# Side chain by side chain: a minibinder for ribosomal protein S23

Our target is the bacterial 30S ribosomal protein S23.

Target sequence: MEKKPIKTFEDLYVWTRAIELVQQVYLLTQGDKLSQDLGLCDQLRRASISISTNIAVGFERYSRREYINFLKIAKGSTAAVRSLLKVALEVGYIEQAECEELYNSAVKLSRMLAIQIQALNKSL

Starting binder: SSAEERIAEYRRHARRIKRKLGRKVRRFAATSSGEESDRDFDEILELLNMLGELEYDHDEFLRRLRQ

Structure prediction before any mutation:
């Protein structure tokens, strides 16, 4: 496996996975039942966008400590996505399989963010 | 089997990346400043990217096996 230079936030693996999760959330919120609840759709979409946005904003700071802090905010937004997905499931808007797929994607992203936060904290 | 070999290869590669990451993190923490410190930080980000890609590829492989 080859190392690849990190020049922009678009080169960050965690940002790419966050954008993919945003795409999946937008697709999910267009479903027949869920799309009718505009408030829940808005919360889901905003929570997912917050993940990628905080990664990008954090990368553009010239403080390593600030980058870590923004990654922590992004990680918190992965939990918001997971919680909102469970709400959508429990009120009958989405199927179990749909919920599990996106929930697990958010879990994986949360784990990757935790690994980065931990490694970067040790470098301080 | 081919699946076992691929899982073993993933584990070896992940351990190597994590070991490199650990060394760079410790060196970066001990370095006060300068171009060497900035290069070490950039390398930490690159290693974290490699690890993330490796973990994703492995998870996709396992998911396909369960189908």
């Amino acid at each position: 496996m080859e190392k690849k230079p990190i020049k922009t936030f678009e080169d960050l693996y965690v940002w790419t996975r966050a954008i993919e999760l945003v795409q999946q959330v937008y697709l999910l919120t267009q479903g027949d039942k869920l799309s009718q609840d505009l408030g829940l759709c808005d919360q889901l979409r905003r929570a997912s966008i917050s993940i990628s946005t905080n990664i990008a904003v954090g990368f553009e700071r010239y403080s390593r400590r600030e980058y870590i802090n923004f990654l922590k905010i992004a990680k918190g937004s992965t939990a918001a996505v997971r919680s909102l997905l469970k709400v959508a499931l429990e009120v009958g808007y989405i199927e179990q399989a749909e919920c599990e797929e996106l929930y697990n994607s958010a879990v994986k992203l949360s784990r990757m963010l935790a690994i980065q936060i931990q490694a970067l904290n040790k470098s301080l | 089997s081919s699946a076992e070999e691929r899982i073993a290869e993933y584990r070896r590669h992940a351990r190597r990346i994590k070991r490199k990451l650990g060394r760079k993190v410790r060196r970066f923490a001990a370095t006060s400043s300068g171009e060497e410190s900035d290069r070490d930080f950039d390398e930490i980000l690159e290693l974290l990217n490699m690890l993330g890609e490796l973990e994703y590829d492995h998870d996709e492989f396992l998911r396909r096996l369960r189908q």

Every structure and every outcome here comes from computation, and none from measurement.

## Around the target's F59 and N-terminus

We begin with D to Y at position 42, on the binder's second helix, where the aspartate has no stable contact with the target. The mutant is a better predicted binder and becomes our baseline. The tyrosine rests against target F59, probably supplying an aromatic surface that a short, charged side chain cannot.

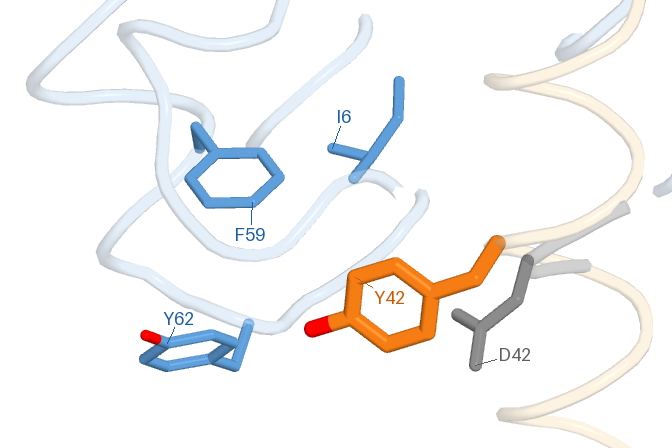
D to Y at position 42 beside target I6, F59 and Y62, with the old side chain gray, the new one orange and target residues blue. Each close-up shows one of several predicted models, with close polar atoms joined by dashes; the text goes by what most predictions agree on, which may be fewer bonds.

Next comes H to Q at position 13, on the first helix, where the histidine lies against target M1. The mutation is predicted to be tolerated, with no gain, so we keep histidine. Glutamine only grazes M1, which suggests that this contact contributes little.

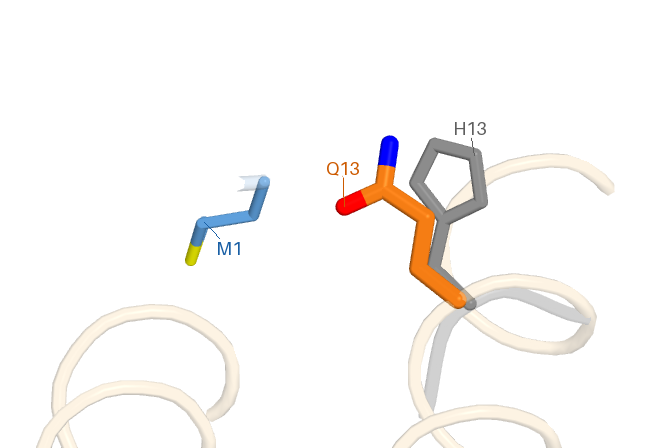
H to Q at position 13, with target M1.

What about H to K at position 13, replacing that same histidine beside M1? The predicted effect is neutral, and the baseline stands. Lysine keeps the contact with M1, so holding it and loosening it give much the same result.

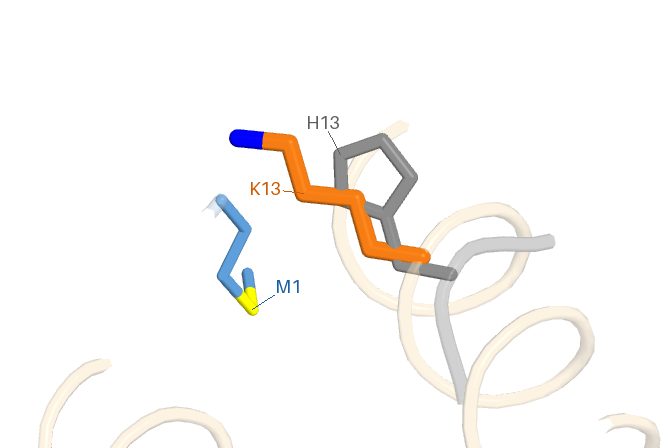
H to K at position 13, with target M1.

## The target's basic side chains

Now take D to R at position 59. This binder aspartate touches target K108 and forms a salt bridge with target R111. The mutant underperforms in silico and is set aside. Arginine still reaches K108, but it places a positive charge near R111, and trading attraction for repulsion is the likely cost.

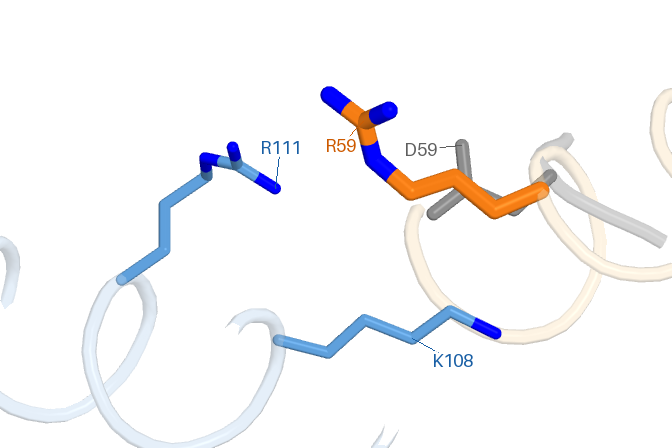
D to R at position 59, with target K108 and R111.

Back on the first helix, we have F to Y at position 28, where the ring sits against target R64 and S123. The two versions perform about equally in silico, so phenylalanine stays. Tyrosine keeps both contacts and adds a hydrogen bond to R64. An extra hydrogen bond need not pay, perhaps because both partners could otherwise bond to water.

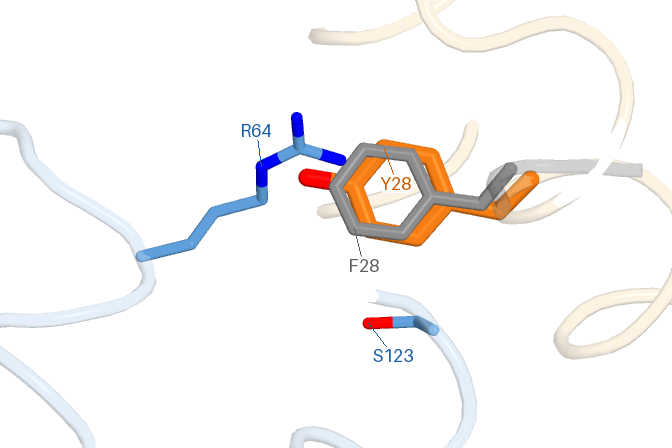
F to Y at position 28, with target R64 and S123.

## The aromatic patches and their surroundings

This round makes L to I at position 45, where the binder's leucine leans on target F59. The predicted effect is negative, and we keep leucine. Isoleucine touches both F59 and target Y67, while the salt bridge from binder E55 to target R111 disappears. Branching closer to the backbone may fit less comfortably here, though the contacts do not settle it.

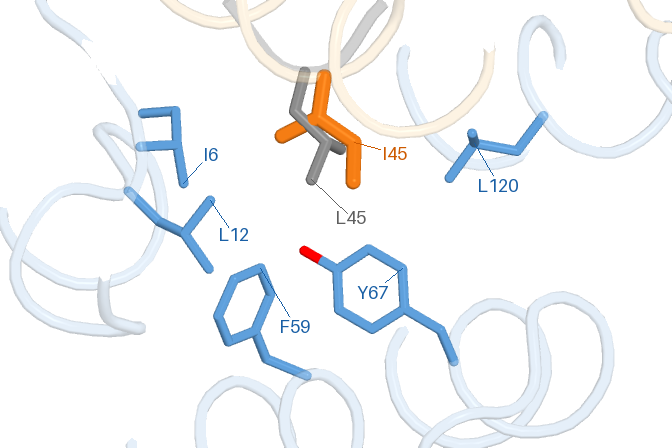
L to I at position 45, among target I6, L12, F59, Y67 and L120.

Now two mutations come together: F to N at position 41 and Y to E at position 56. Binder F41 contacts target R64, Y67 and L120, and binder Y56 contacts target Y13 and R17. The pair is predicted to be severely damaging and is dropped. The binder can no longer be placed reliably on the target, so we have no new contacts to read. Losing both rings plausibly removes important packing, but we cannot divide the blame.

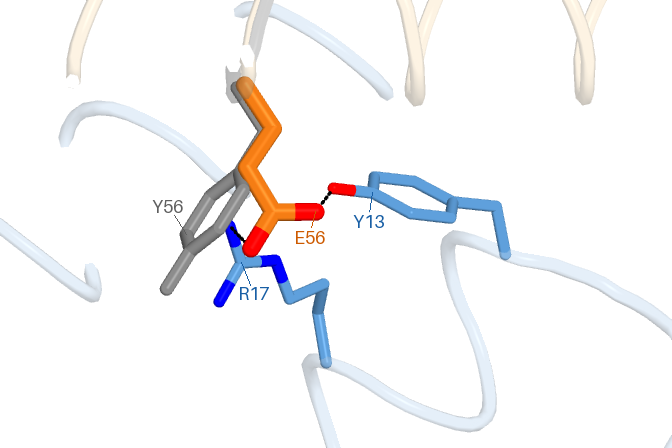
Y to E at position 56, with target Y13 and R17.

Consider I to E at position 17, a binder site with no lasting target contact. The prediction is essentially unchanged, and we stay with the baseline. Glutamate finds no partner on the target either. Some contacts elsewhere rearrange, apparently to no net effect.

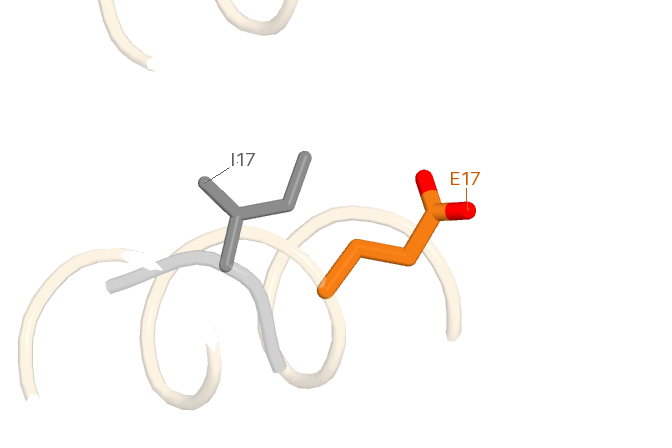
I to E at position 17, with the old binder overlaid on the new pose and no target residue near enough to draw.

We turn to N to E at position 49. The asparagine nestles against target L12 and Y13 and hydrogen bonds to the backbone of target D11 and Y13. The result is a poorer predicted binder, which we discard. Glutamate keeps the packing but bonds to the backbone of target Y13 and V14, and to target Q116. The backbone of binder G52 also loses its bond to Y13. The shorter amide, which both donates and accepts hydrogen bonds, probably matches this stretch better.

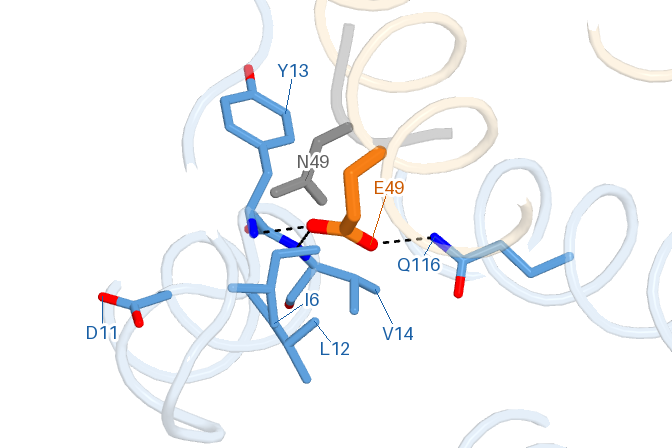
N to E at position 49, with target D11, L12, Y13, V14 and Q116.

## The target's C-terminus and the neighboring packing

We return to the ring beside target R64 and S123, with F to R at position 28. This mutant outperforms the baseline by a wide margin in silico and replaces it. Arginine hydrogen bonds to both the side chain and the backbone of S123. Binder A29 gains a backbone-to-backbone bond with S123, and binder D38 a salt bridge with R64. This network, which tyrosine does not create, seems to outweigh having a positive charge near R64.

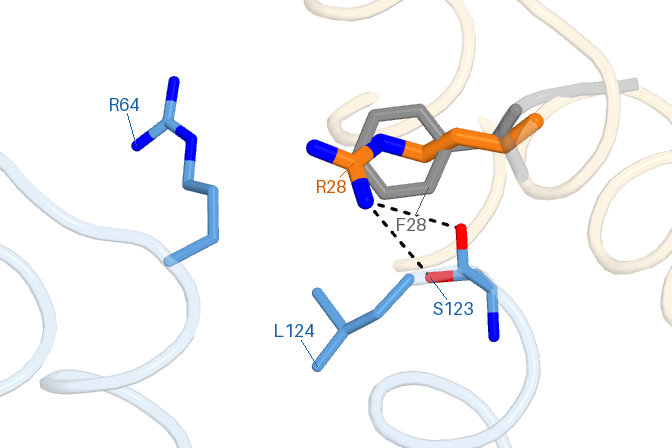
F to R at position 28, with target R64, S123 and L124.

The next round pairs L to F at position 45 with Y to F at position 56. In this baseline, the leucine touches target L12 and L120, and the tyrosine touches target R17. The predicted effect is strongly negative, so neither is kept. Binder F45 meets target I6, L12, F59 and Y67, and binder F56 meets target Y13, R17 and M112. But the binder shifts, and its R28 loses the hydrogen bonds to target S123. Extra bulk at 45 may displace it, although the missing hydroxyl at 56 could also matter.

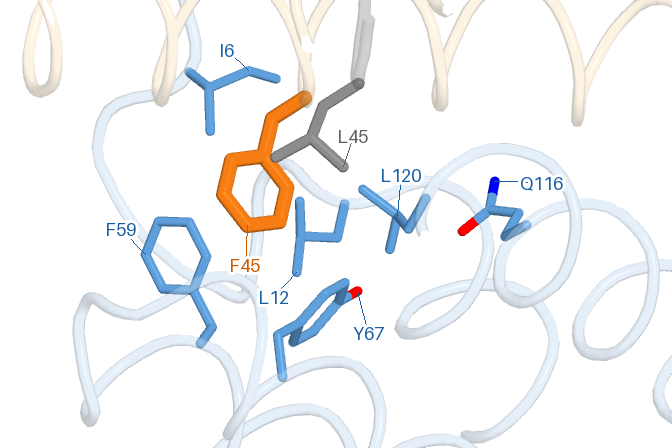
L to F at position 45, among target I6, L12, F59, Y67, Q116 and L120.

Here is A to S at position 29, where alanine lies against target S123 and bonds to it backbone to backbone. Serine is predicted to be damaging, and alanine stays. The new residue holds no stable target contact. Binder R28 also loses its bonds to S123, and binder D38 its bridge to target R64. Serine is more polar and less suited to a helix, which may unsettle this whole corner.

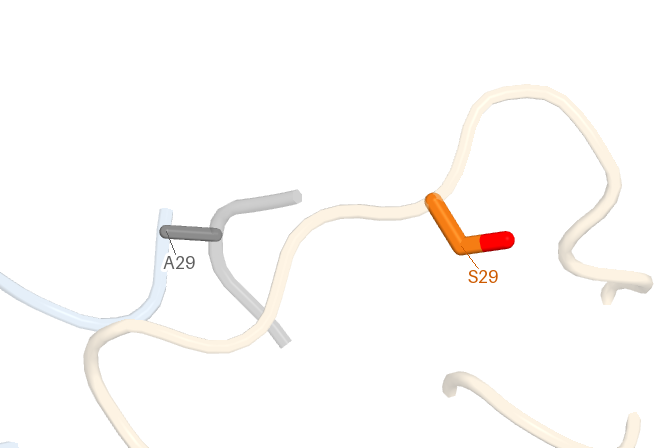
A to S at position 29, with the old binder overlaid on the new pose and no target residue within drawing range.

## Target Y13 and the rim

Now we combine E to R at position 53 with E to N at position 55. The first glutamate rests on target Y13, and the second just brushes target R111 and M112. Together the mutations are predicted to be advantageous, and both carry forward. Arginine stays on Y13, and asparagine skims target I115. Meanwhile binder Y56 gains contact with Y13 and a hydrogen bond to target R17, and binder L48 reaches target L120. The benefit may come through these neighbors, and we cannot credit either mutation alone.

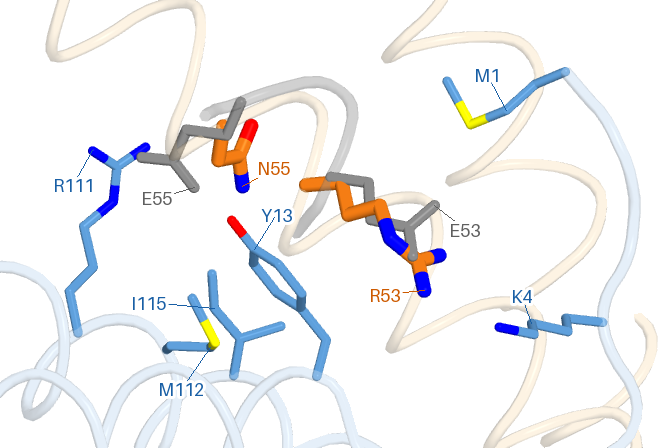
E to R at position 53 and E to N at position 55, with target Y13, R111, M112 and I115.

H to Q at position 13 comes up again, now with D to L at position 40. The histidine scarcely reaches target M1, and the aspartate has no regular target partner. We get a better predicted binder, and a new baseline. Neither new residue holds on to the target, but binder R28 regains its bond to the side chain of target S123, and binder Y42 bonds to target R64. Glutamine's neutrality on an earlier baseline hints at a role for leucine, but the direct contacts offer no explanation.

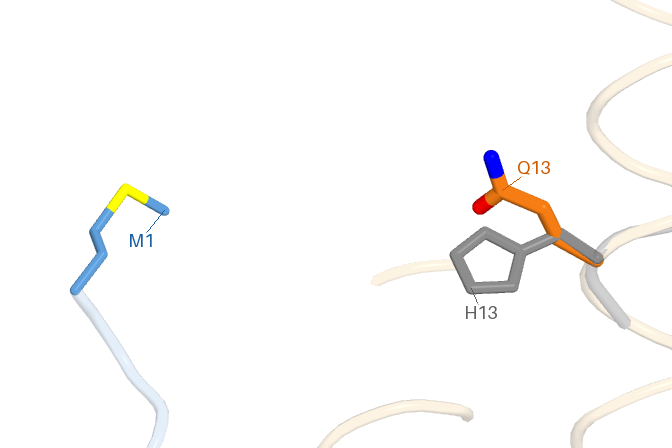
H to Q at position 13, with target M1.

## The middle of the binder's second helix

Take L to Y at position 48, where leucine sits among target I115, Q116, A119 and L120. In silico, the mutant underperforms, so leucine remains. Tyrosine hydrogen bonds to the backbone of I115 and keeps most of the packing, but both it and binder L45 lose L120. The ring is probably too large to settle as leucine does.

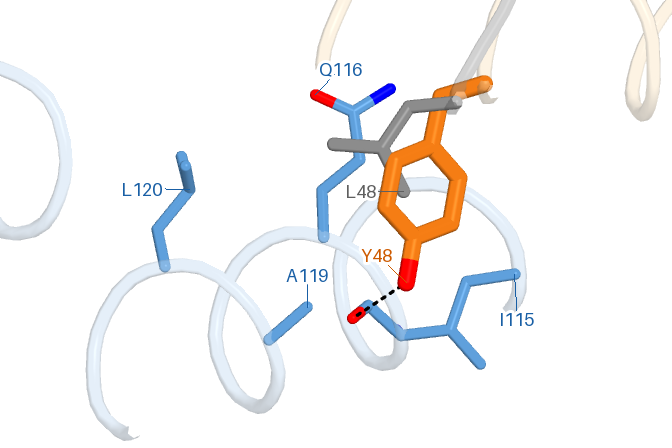
L to Y at position 48, with target I115, Q116, A119 and L120.

Another round joins Y to A at position 42 with R to L at position 53. The tyrosine contacts target I6 and F59 and bonds to target R64, while the arginine lies on target Y13. This is a far poorer predicted binder, and we leave it behind. Alanine loses the tyrosine's contacts, whereas leucine still touches Y13. Given our first round, the missing ring is the natural suspect. Still, binder Y56 also loses its bond to target R17, and position 53 may share the blame.

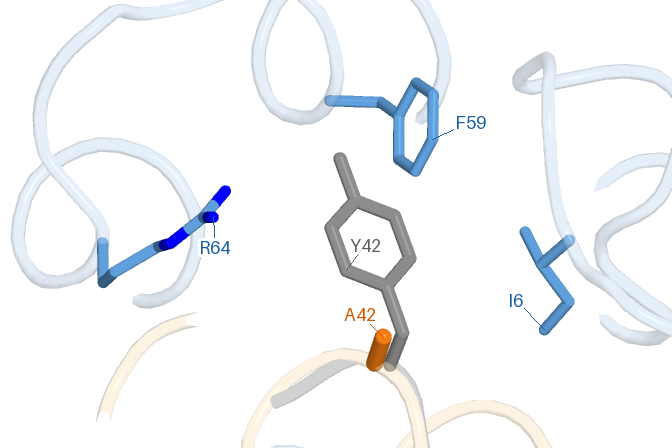
Y to A at position 42, with target I6, F59 and R64.

Then there is I to A at position 44, where isoleucine makes only glancing contact with target L120 and S123. The predicted effect is negative, and the baseline holds. Alanine has no stable contact with the target. Isoleucine may fill useful space or brace the binder's own helices, though the contacts cannot tell us.

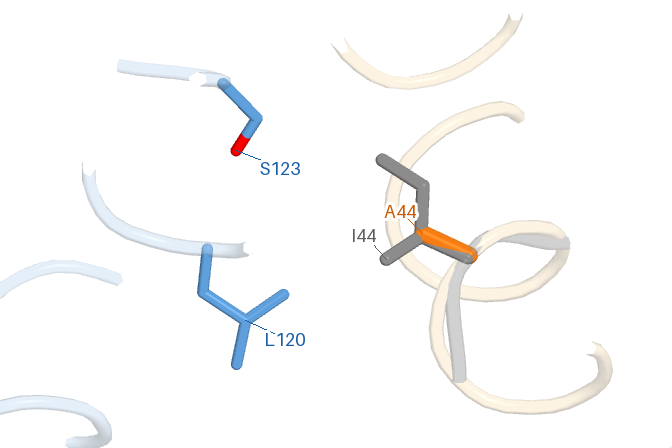
I to A at position 44, with target L120 and S123.

## The whole interface

The best design of the series carries Q13, R28, L40, Y42, R53 and N55. It is a far better predicted binder than the start, and its interface is modelled with confidence.

Final binder: SSAEERIAEYRRQARRIKRKLGRKVRRRAATSSGEESDRLFYEILELLNMLGRLNYDHDEFLRRLRQ

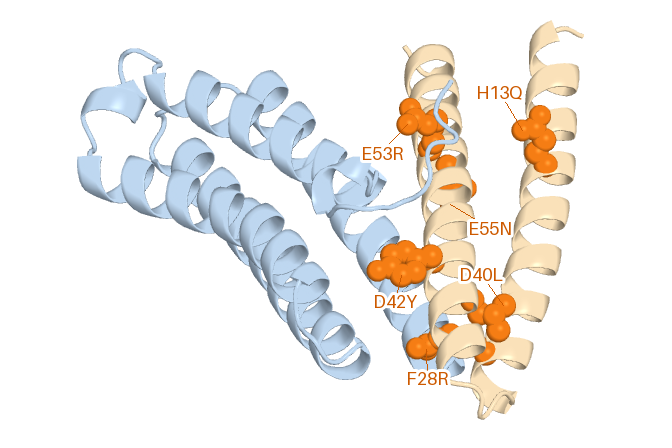
The final complex, with the target pale blue, the binder pale orange and side chains that differ from the start as orange spheres.

So what does this target want? The predictions favor a closely fitted hydrophobic face on the binder's second helix: tyrosine at 42 against target I6 and F59, leucines at 45 and 48 around target L120, and isoleucine over alanine at 44. The rings of binder F41 and Y56 look worth keeping, though that evidence comes only from paired mutations.

Around that face, they favor specific polar partners: asparagine at 49 for the backbone of target D11 and Y13, arginine at 28 with alanine at 29 for target S123, and aspartate at 59 near target K108 and R111. Binder R53 with N55, and Q13 with L40, are favored as pairs, while the single mutations at binder positions 13 and 17 matter little.

The predictions argue against a positive charge at 59, glutamate at 49, serine at 29, and reshaping or enlarging the central leucines, even when the replacement offers a new contact.